The starting design, a 124-residue nanobody, sat across the beta strands of the bacterial endoribonuclease YbeY, touching it with all three complementarity-determining regions (CDRs) and part of its framework.

Target sequence: MALNSLSLSLQFGKFPDAALHRAALPRHSVARWIRHALQSDAEITVRIVGAEEGQALNRDYRAKDYATNVLTFDYTQAPYVTADLVLCAPVVAKEAQDNQKTLQAHYAHLLVHGTLHAQGYDHETGEEDAEEMEALEIEILAGLGFDNPYR

Starting binder: QVQLVESGGGLVQAGGSLRLSCAASRRTSGIYSMAWFRQAPGKEREFVAKIYMTLDSTTYGDSVKGRFTISRDNAEYLVYLQMDSLKPEDTAVYYCAASVVRDRGGRFVPDLYWGQGTQVTVSS

The two are predicted to dock like this:
């Protein structure tokens, strides 16, 4: 059985709580979470940013100062996926607290979600597509030892 | 809208150097990163190099690391790819890409823009 290759670049921006987020995102764990969601060879950059960088993404547009929790840039598709997953640390942390999840569990969910999205899954095109993507996320996360994130 | 124009391609001997340029035309707000990809005949489009507009951090494909350098002009919306120690395997059409965050109805969504490509041919 051929294994999918993953070239992972894990990057952290400059922000106050970066050490807490690094602790939730050991490189070997991030690679394992992404590989469980991959169906093809991939080159994935994961970038964890603070609120300032998250808001700077929009400074030249009309002022909606939203920090985003995940953005996916899908440069290429199968048979060799290249994508960026950008996650805003304070938003992820607040969502984890609000939903009574560990920071690690919430990151694992978002990274699985973003990896599926990078491969063409889309939960926003219809109810059936959303149910399919969520079911796959639940299955992948269960295999990684995480609870169902949609409960 | 972001329009990307590549230039600087051409024919070069193995071992030589070439510098590609990518100009992001007017209205470049929301650009998060700019990148170079390449596609040789019969192959898939391959990542070459990327620079993030915040903090100027860079990422390189394994096949070009140590030989290629991506940089940008702070006063201009120009991105460069300096290609040194060129090999025949580097022969490809080189594409510039820009990743952009757009506001659509109060929701931020990623968008990608691609240039037309510029041919690089490395002769042995």
């Amino acid at each position: 059985m051929a294994l999918n290759s993953l070239s992972l670049s894990l990057q952290f921006g400059k922000f106050p709580d970066a050490a807490l987020h690094r602790a939730a995102l050991p490189r070997h764990s991030v690679a394992r979470w992404i590989r469980h969601a991959l169906q093809s060879d991939a080159e994935i950059t994961v970038r964890i940013v603070g609120a300032e960088e998250g808001q700077a993404l929009n400074r030249d547009y009309r002022a909606k100062d939203y920090a985003t929790n995940v953005l996916t840039f899908d440069y290429t598709q199968a048979p060799y996926v290249t994508a960026d997953l950008v996650l805003c640390a304070p938003v992820v942390a607040k969502e984890a607290q609000d939903n009574q999840k560990t920071l690690q569990a919430h990151y694992a969910h978002l990274l699985v979600h973003g990896t599926l999205h990078a491969q063409g899954y889309d939960h926003e095109t219809g109810e059936e597509d959303a149910e399919e993507m969520e079911a796959l996320e639940i299955e992948i996360l269960a295999g990684l030892g995480f609870d169902n994130p949609y409960r | 809208q972001v329009q990307l124009v590549e230039s600087g391609g051409g024919l070069v001997q193995a071992g030589g150097s070439l510098r590609l340029s990518c100009a992001a035309s007017r209205r470049t707000s929301g650009i998060y990163s700019m990148a170079w990809f390449r596609q040789a005949p019969g192959k898939e489009r391959e990542f070459v190099a990327k620079i993030y507009m915040t903090l100027d951090s860079t990422t390189y494909g394994d096949s070009v690391k140590g030989r290629f350098t991506i940089s940008r002009d702070n006063a201009e919306y120009l991105v460069y790819l300096q290609m040194d120690s060129l090999k025949p395997e580097d022969t490809a059409v080189y594409y510039c890409a820009a990743s952009v965050v757009r506001d659509r109805g109060g929701r931020f969504v990623p968008d990608l823009y691609w240039g037309q490509g510029t041919q690089v041919t490395v002769s042995s």

Numbering runs sequentially along each chain, rather than by an antibody scheme. The binder's CDR3 covered target Phe73 and Tyr75, while CDR2 made polar contacts, including a salt bridge from Lys50 to target Asp84. All structures and outcomes here were computed, not measured. Each step modified the best design so far, called the incumbent.

## Step 1: Ser99 to Asn, Val101 to Ala

In CDR3, Ser99 rested against target Phe73, and Val101 against Leu57. Next to the incumbent, the variant was predicted to bind worse. Asn99 added contact with target Tyr75, but binder Trp114 lost it, and Ala101 only grazed Phe73. Disturbed hydrophobic packing may have been the cost.

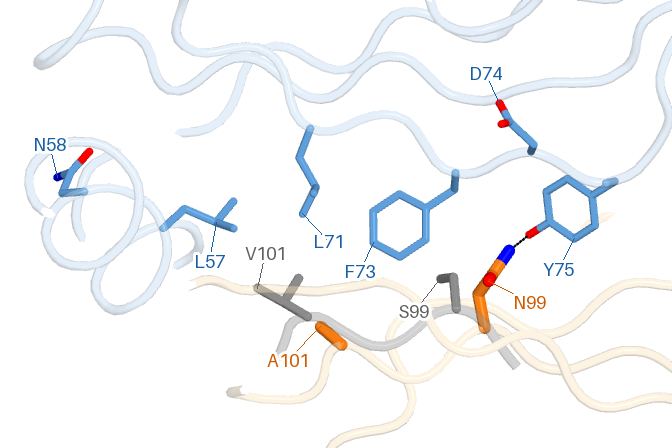
Ser99 to Asn and Val101 to Ala near target Leu57, Phe73 and Tyr75, with old side chains gray, new ones orange and target residues blue. Only one of the repeated predictions is pictured each time, with dashes for its possible hydrogen bonds; the text follows the consensus of the predictions, so the two can differ.

## Step 2: Tyr32 to Phe, Leu55 to Phe

CDR1's Tyr32 hydrogen-bonded to target Arg47 and Glu53 and lay against Leu57, Phe73 and Val86; CDR2's Leu55 only brushed the surface. Modelling indicated impaired binding. Phe32, lacking a hydroxyl, lost both bonds, while Phe55 reached target Arg47, Leu57 and Val86. The pose shifted, perhaps because the rings competed for one patch.

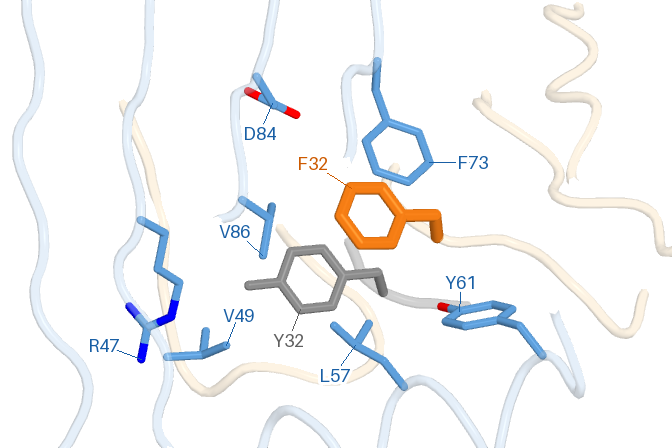
Tyr32 to Phe near target Arg47, Leu57, Tyr61 and Phe73.

## Step 3: Tyr32 to Glu, Ser33 to Arg

Tyr32 bridged polar and hydrophobic surface, and its neighbor Ser33 hydrogen-bonded to target Tyr75. Binding was expected to be far weaker than the incumbent's. No reliable pose emerged, but burying charges near target Phe73 and Tyr75 would plausibly be costly.

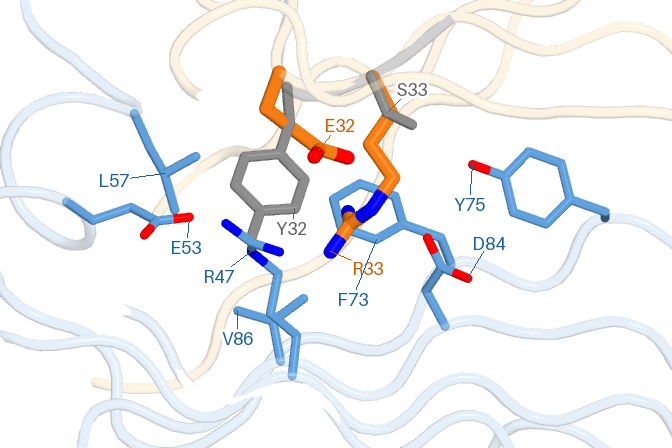
Tyr32 to Glu and Ser33 to Arg, overlaid on the incumbent's pose near target Phe73 and Tyr75.

## Step 4: Ser29 to Gly, Gly30 to Thr

Neither original CDR1 residue touched the target consistently. The variant's modelled hold was weaker. Gly29 remained free and Thr30 only skimmed target Ala56, so the contacts did not explain the loss.

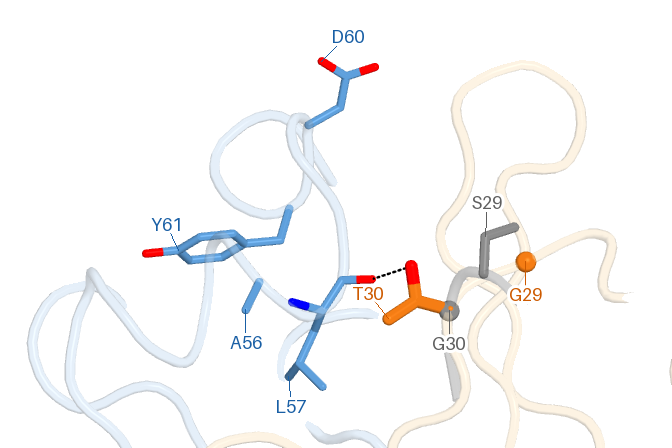
Ser29 to Gly and Gly30 to Thr, with target Ala56 and Asp60.

## Step 5: Thr54 to Glu, Leu55 to Ile

In CDR2, Thr54 hydrogen-bonded to target Glu53, which Leu55 grazed. The variant was predicted to bind about as well as the incumbent and was not kept. Glu54 disengaged and some polar contacts elsewhere disappeared, but Ile55 settled against Glu53, possibly compensating.

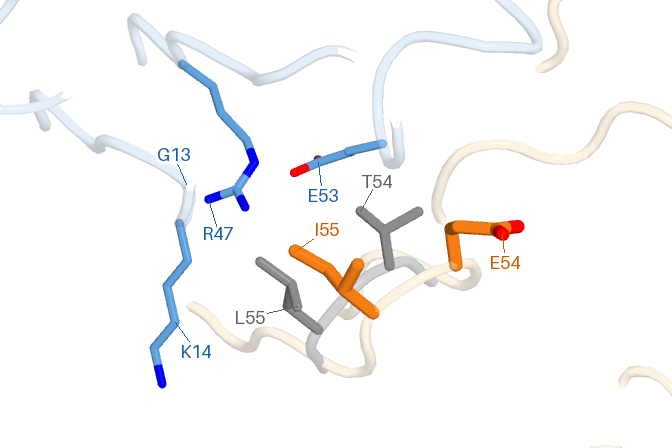
Thr54 to Glu and Leu55 to Ile near target Arg47 and Glu53.

## Step 6: Tyr32 to Arg, Arg107 to Lys

Tyr32 lay against target Arg47 and Phe73, and CDR3's Arg107 formed a salt bridge with target Glu124. Computed binding was severely impaired. The variant could not be placed confidently; a positive charge probably suited the partly hydrophobic site beside Arg47 poorly.

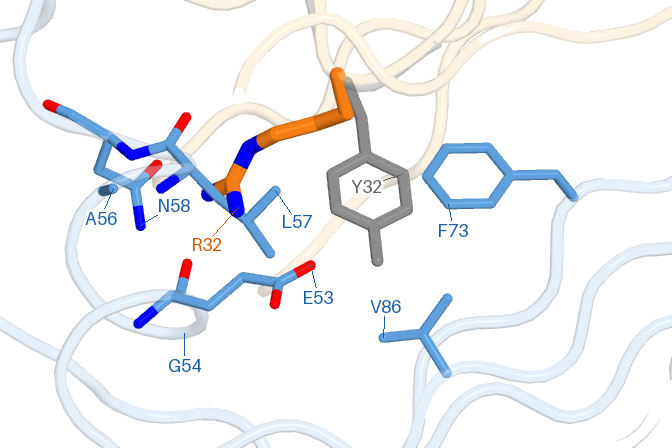
Tyr32 to Arg, overlaid on the incumbent's pose near target Glu53, Leu57 and Phe73.

## Step 7: Gly30 to Thr, Leu112 to Val

Gly30 had no stable partner, while CDR3's Leu112 touched target Phe73 and Tyr75. Binding was expected to be stronger, and both substitutions were kept. Val112 retained both rings and Thr30 skimmed target Ala56, although some hydrogen bonds elsewhere vanished. The smaller valine may have fitted better, but the contacts gave no clear explanation.

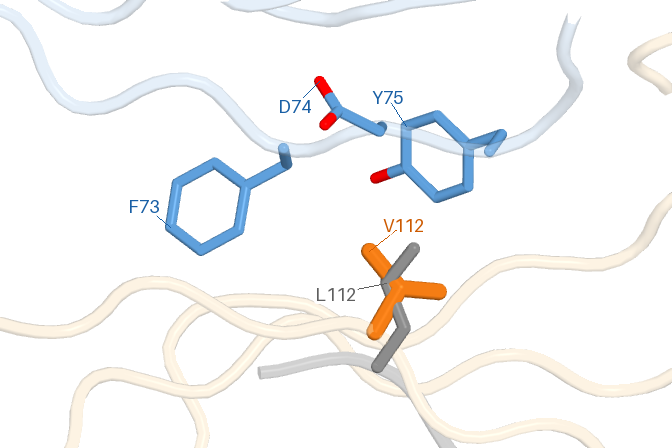
Leu112 to Val beside target Phe73 and Tyr75.

## Step 8: Arg102 to Leu, Phe108 to Leu

Within CDR3, Arg102 made no lasting contact, and Phe108 leaned on target Asn58 and Leu71. The predicted hold strengthened, making this variant the incumbent. Leu102 stayed off the target, while Leu108 moved onto target Ala56, where a compact hydrophobic side chain may have suited the helix surface.

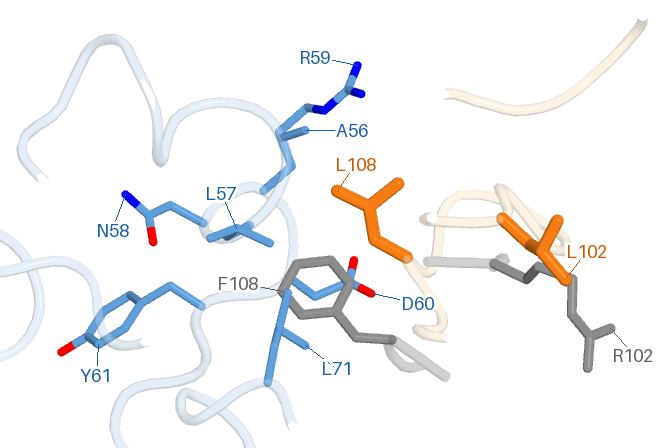
Arg102 to Leu and Phe108 to Leu, with target Ala56, Asn58 and Leu71.

## Step 9: Tyr32 to Leu, Thr59 to Tyr, Gly106 to Tyr

Tyr32 now contacted target Glu53, Phe73 and Val86, CDR2's Thr59 touched target Gln11, and CDR3's Gly106 was free. Compared with the incumbent, the variant was predicted to bind far worse. Its pose was uncertain, and either the lost ring or the added bulk could have been responsible.

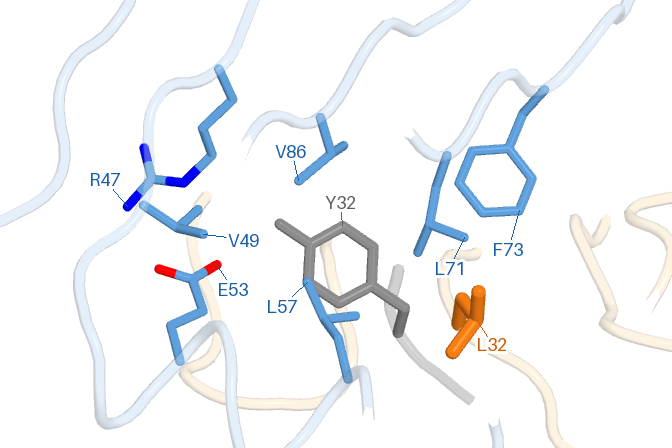
Tyr32 to Leu near target Glu53, Phe73 and Val86.

## Step 10: Tyr52 to Lys, Arg107 to Pro

CDR2's Tyr52 rested on target Arg47, while Arg107 no longer had a steady partner. Modelling showed greatly impaired binding, with no dependable pose. Lysine may have repelled Arg47, or proline may have distorted CDR3.

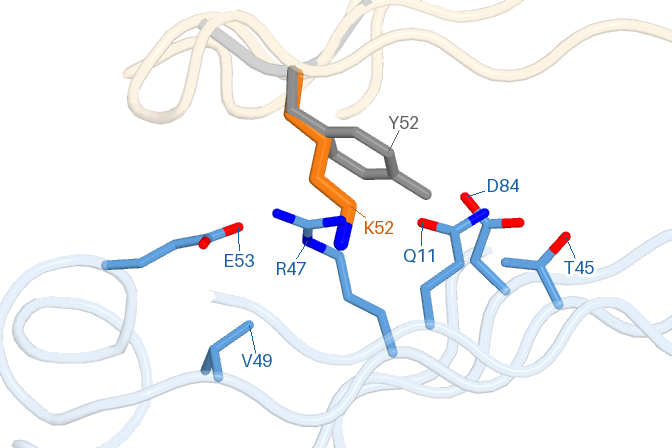
Tyr52 to Lys, overlaid on the incumbent's pose near target Arg47 and Asp84.

## Step 11: Ser99 to Ala, Asp103 to Asn

Ser99 touched target Phe73 and now hydrogen-bonded to Tyr75; CDR3's Asp103 was unengaged. Expected binding was on par with the incumbent's, and the incumbent stayed. Ala99 kept the Phe73 contact, suggesting that the serine's hydrogen bond was dispensable.

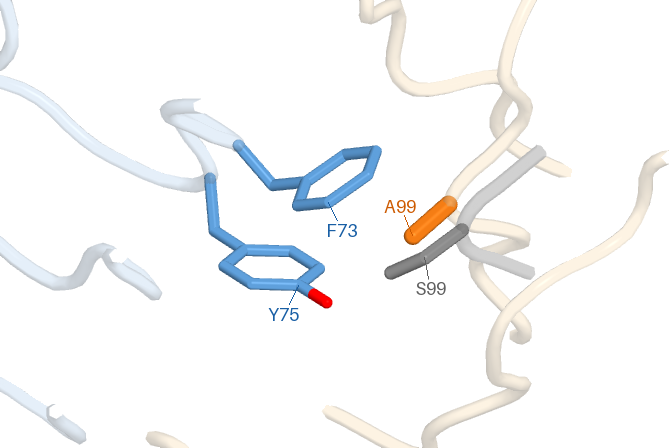
Ser99 to Ala beside target Phe73 and Tyr75.

## Step 12: Tyr32 to Trp, Tyr52 to Phe, Ser99 to Asn

Tyr32 and Ser99 both touched target Phe73, and Tyr52 lay on target Arg47. The computed hold was far weaker. Trp32 reached target Leu71 but lost the Glu53 bond, Phe52 added target Thr45, and Asn99 hydrogen-bonded to target Tyr75 and Asp84. These contacts did not explain so large a drop, though crowding was possible.

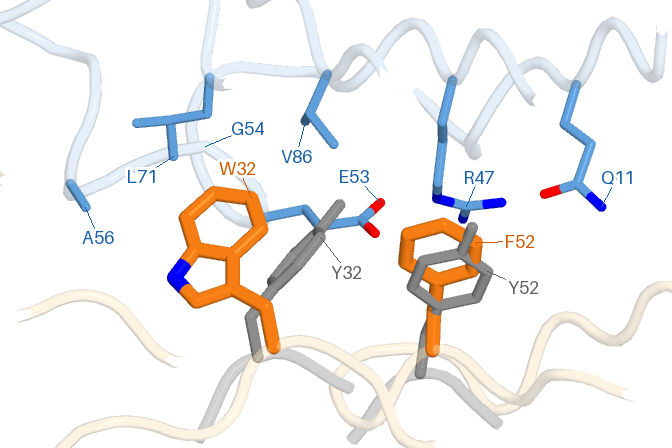
Tyr32 to Trp and Tyr52 to Phe near target Arg47, Glu53 and Leu71.

## Step 13: Tyr52 to Phe, Gly106 to Arg, Pro110 to Val

Tyr52 met target Arg47, Gly106 was free, and CDR3's Pro110 covered target Leu71, Thr72 and Phe73. The variant was predicted to bind much worse than the incumbent and had no trustworthy pose. Glycine and proline strongly influence backbone shape, so replacing them may have deformed CDR3.

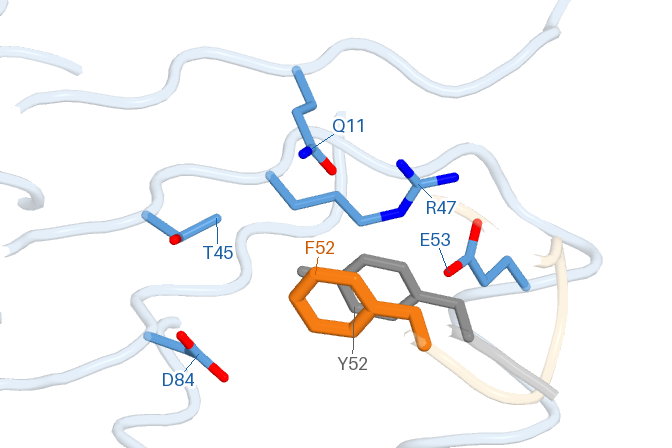
Tyr52 to Phe near target Thr45, Arg47 and Asp84.

## Step 14: Tyr52 to Trp, Thr59 to Val, Arg107 to Tyr

Tyr52 and Thr59 touched target Arg47 and Gln11 respectively, while Arg107 was unpaired. Modelled binding improved, and all three substitutions were carried forward. Trp52 hydrogen-bonded to target Gln11 and spread over Arg47, Asp84 and Val86. Val59 only brushed the strands, and Tyr107 met target Lys64. Broader packing may have helped, even as binder Tyr32 lost its bond to Glu53.

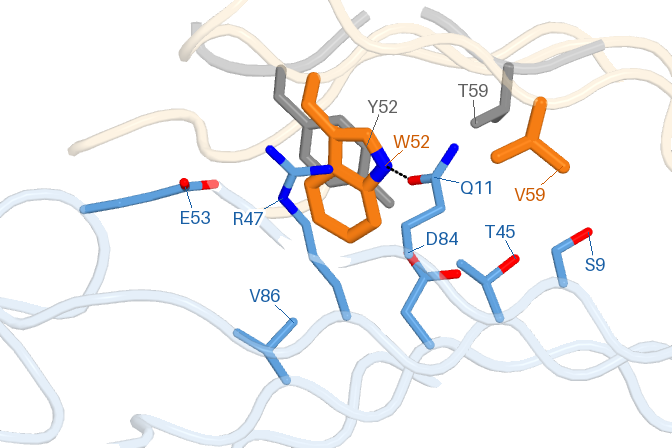
Tyr52 to Trp and Thr59 to Val near target Gln11, Arg47 and Asp84.

## Step 15: Trp52 to Tyr, Tyr107 to Arg, Asp111 to Lys

Trp52 and Tyr107 held the contacts just described, and CDR3's Asp111 grazed target Phe73. Binding was expected to roughly match that of the incumbent, which was retained. Tyr52 hydrogen-bonded to target Asp84, Arg107 regained target Glu124, and Lys111 remained peripheral. The restored polar contacts may have offset lost packing, or Val59 may have mattered more than its contacts implied.

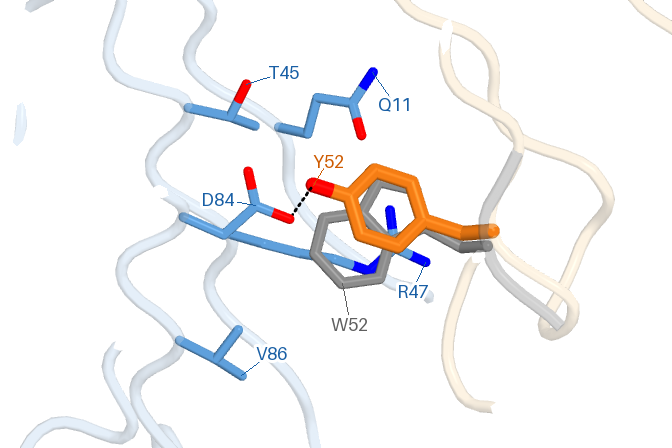
Trp52 to Tyr near target Gln11, Arg47 and Asp84.

## Step 16: Trp52 to Ser, Thr54 to His, Leu108 to Asn

Trp52 spanned the strands, Thr54 touched target Glu53, and Leu108 lay on target Ala56 and Asp60. The predicted hold weakened. Ser52 and His54 made little or no contact, probably costing more than Asn108 recovered by hydrogen-bonding to the Ala56 backbone.

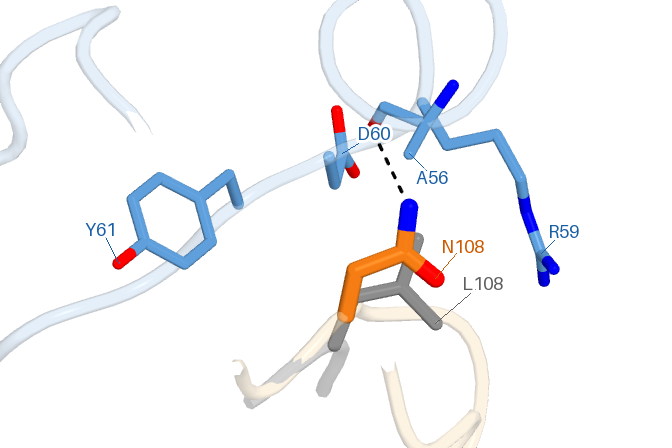
Leu108 to Asn near target Ala56, Arg59 and Asp60.

## Step 17: Val59 to Thr, Gly106 to Leu

Val59 lightly touched target Ser9, Gln11 and Thr45, and Gly106 remained free. Against the incumbent, the variant was predicted to bind worse. Thr59 hydrogen-bonded to Gln11, but the backbone of binder Thr58 lost its own bond there, and Leu106 found no partner. Either that exchange or reduced loop flexibility could have been the cause.

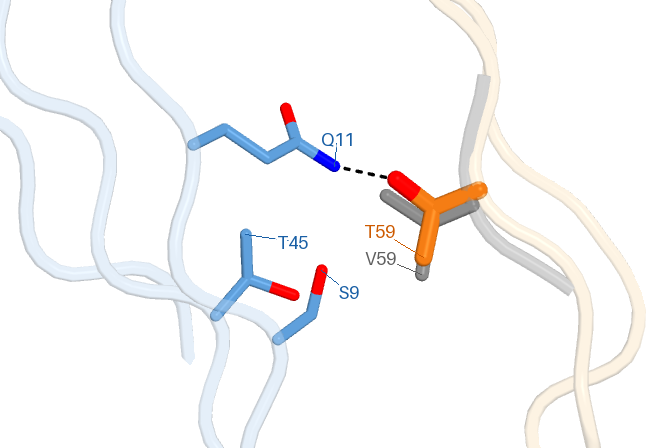
Val59 to Thr near target Ser9, Gln11 and Thr45.

## What the predictions favor

The best design came from step 14 and was predicted to bind far better than the start, with a confidently modelled interface. It carried Gly30 to Thr, Tyr52 to Trp, Thr59 to Val, Arg102 to Leu, Arg107 to Tyr, Phe108 to Leu and Leu112 to Val.

Final binder: QVQLVESGGGLVQAGGSLRLSCAASRRTSTIYSMAWFRQAPGKEREFVAKIWMTLDSTVYGDSVKGRFTISRDNAEYLVYLQMDSLKPEDTAVYYCAASVVLDRGGYLVPDVYWGQGTQVTVSS

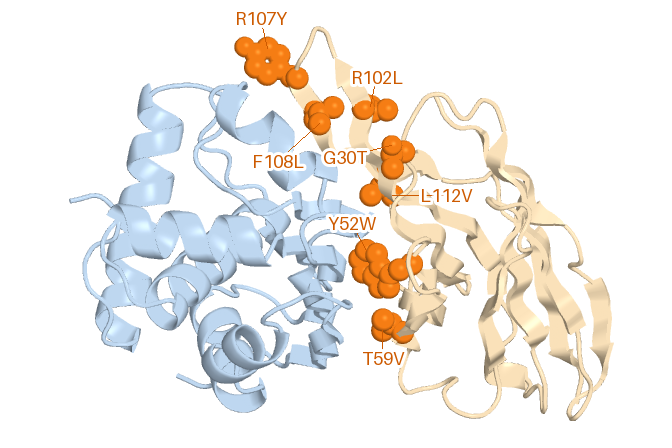
The final complex, with the target pale blue, the binder pale orange and substituted side chains as orange spheres.

The predictions favored covering target Phe73 and Tyr75 with compact binder side chains: Ser or Ala at 99, Val101, Pro110 and Val112, supported by framework Phe37 and Trp114. Around target Arg47 and Asp84, they favored Trp or Tyr at binder position 52, each offering a ring and a hydrogen-bond donor, beside the Lys50 salt bridge. At the edges, the preferred design had modest hydrophobic residues, Val59 and Leu108.

Because substitutions always came in groups, these preferences remain inferences. The clearest was to keep binder Tyr32, since every variant replacing it was predicted to bind worse. The predictions also argued against Lys, Ser or Phe at 52, Asn at 99, and bulky replacements for Gly106.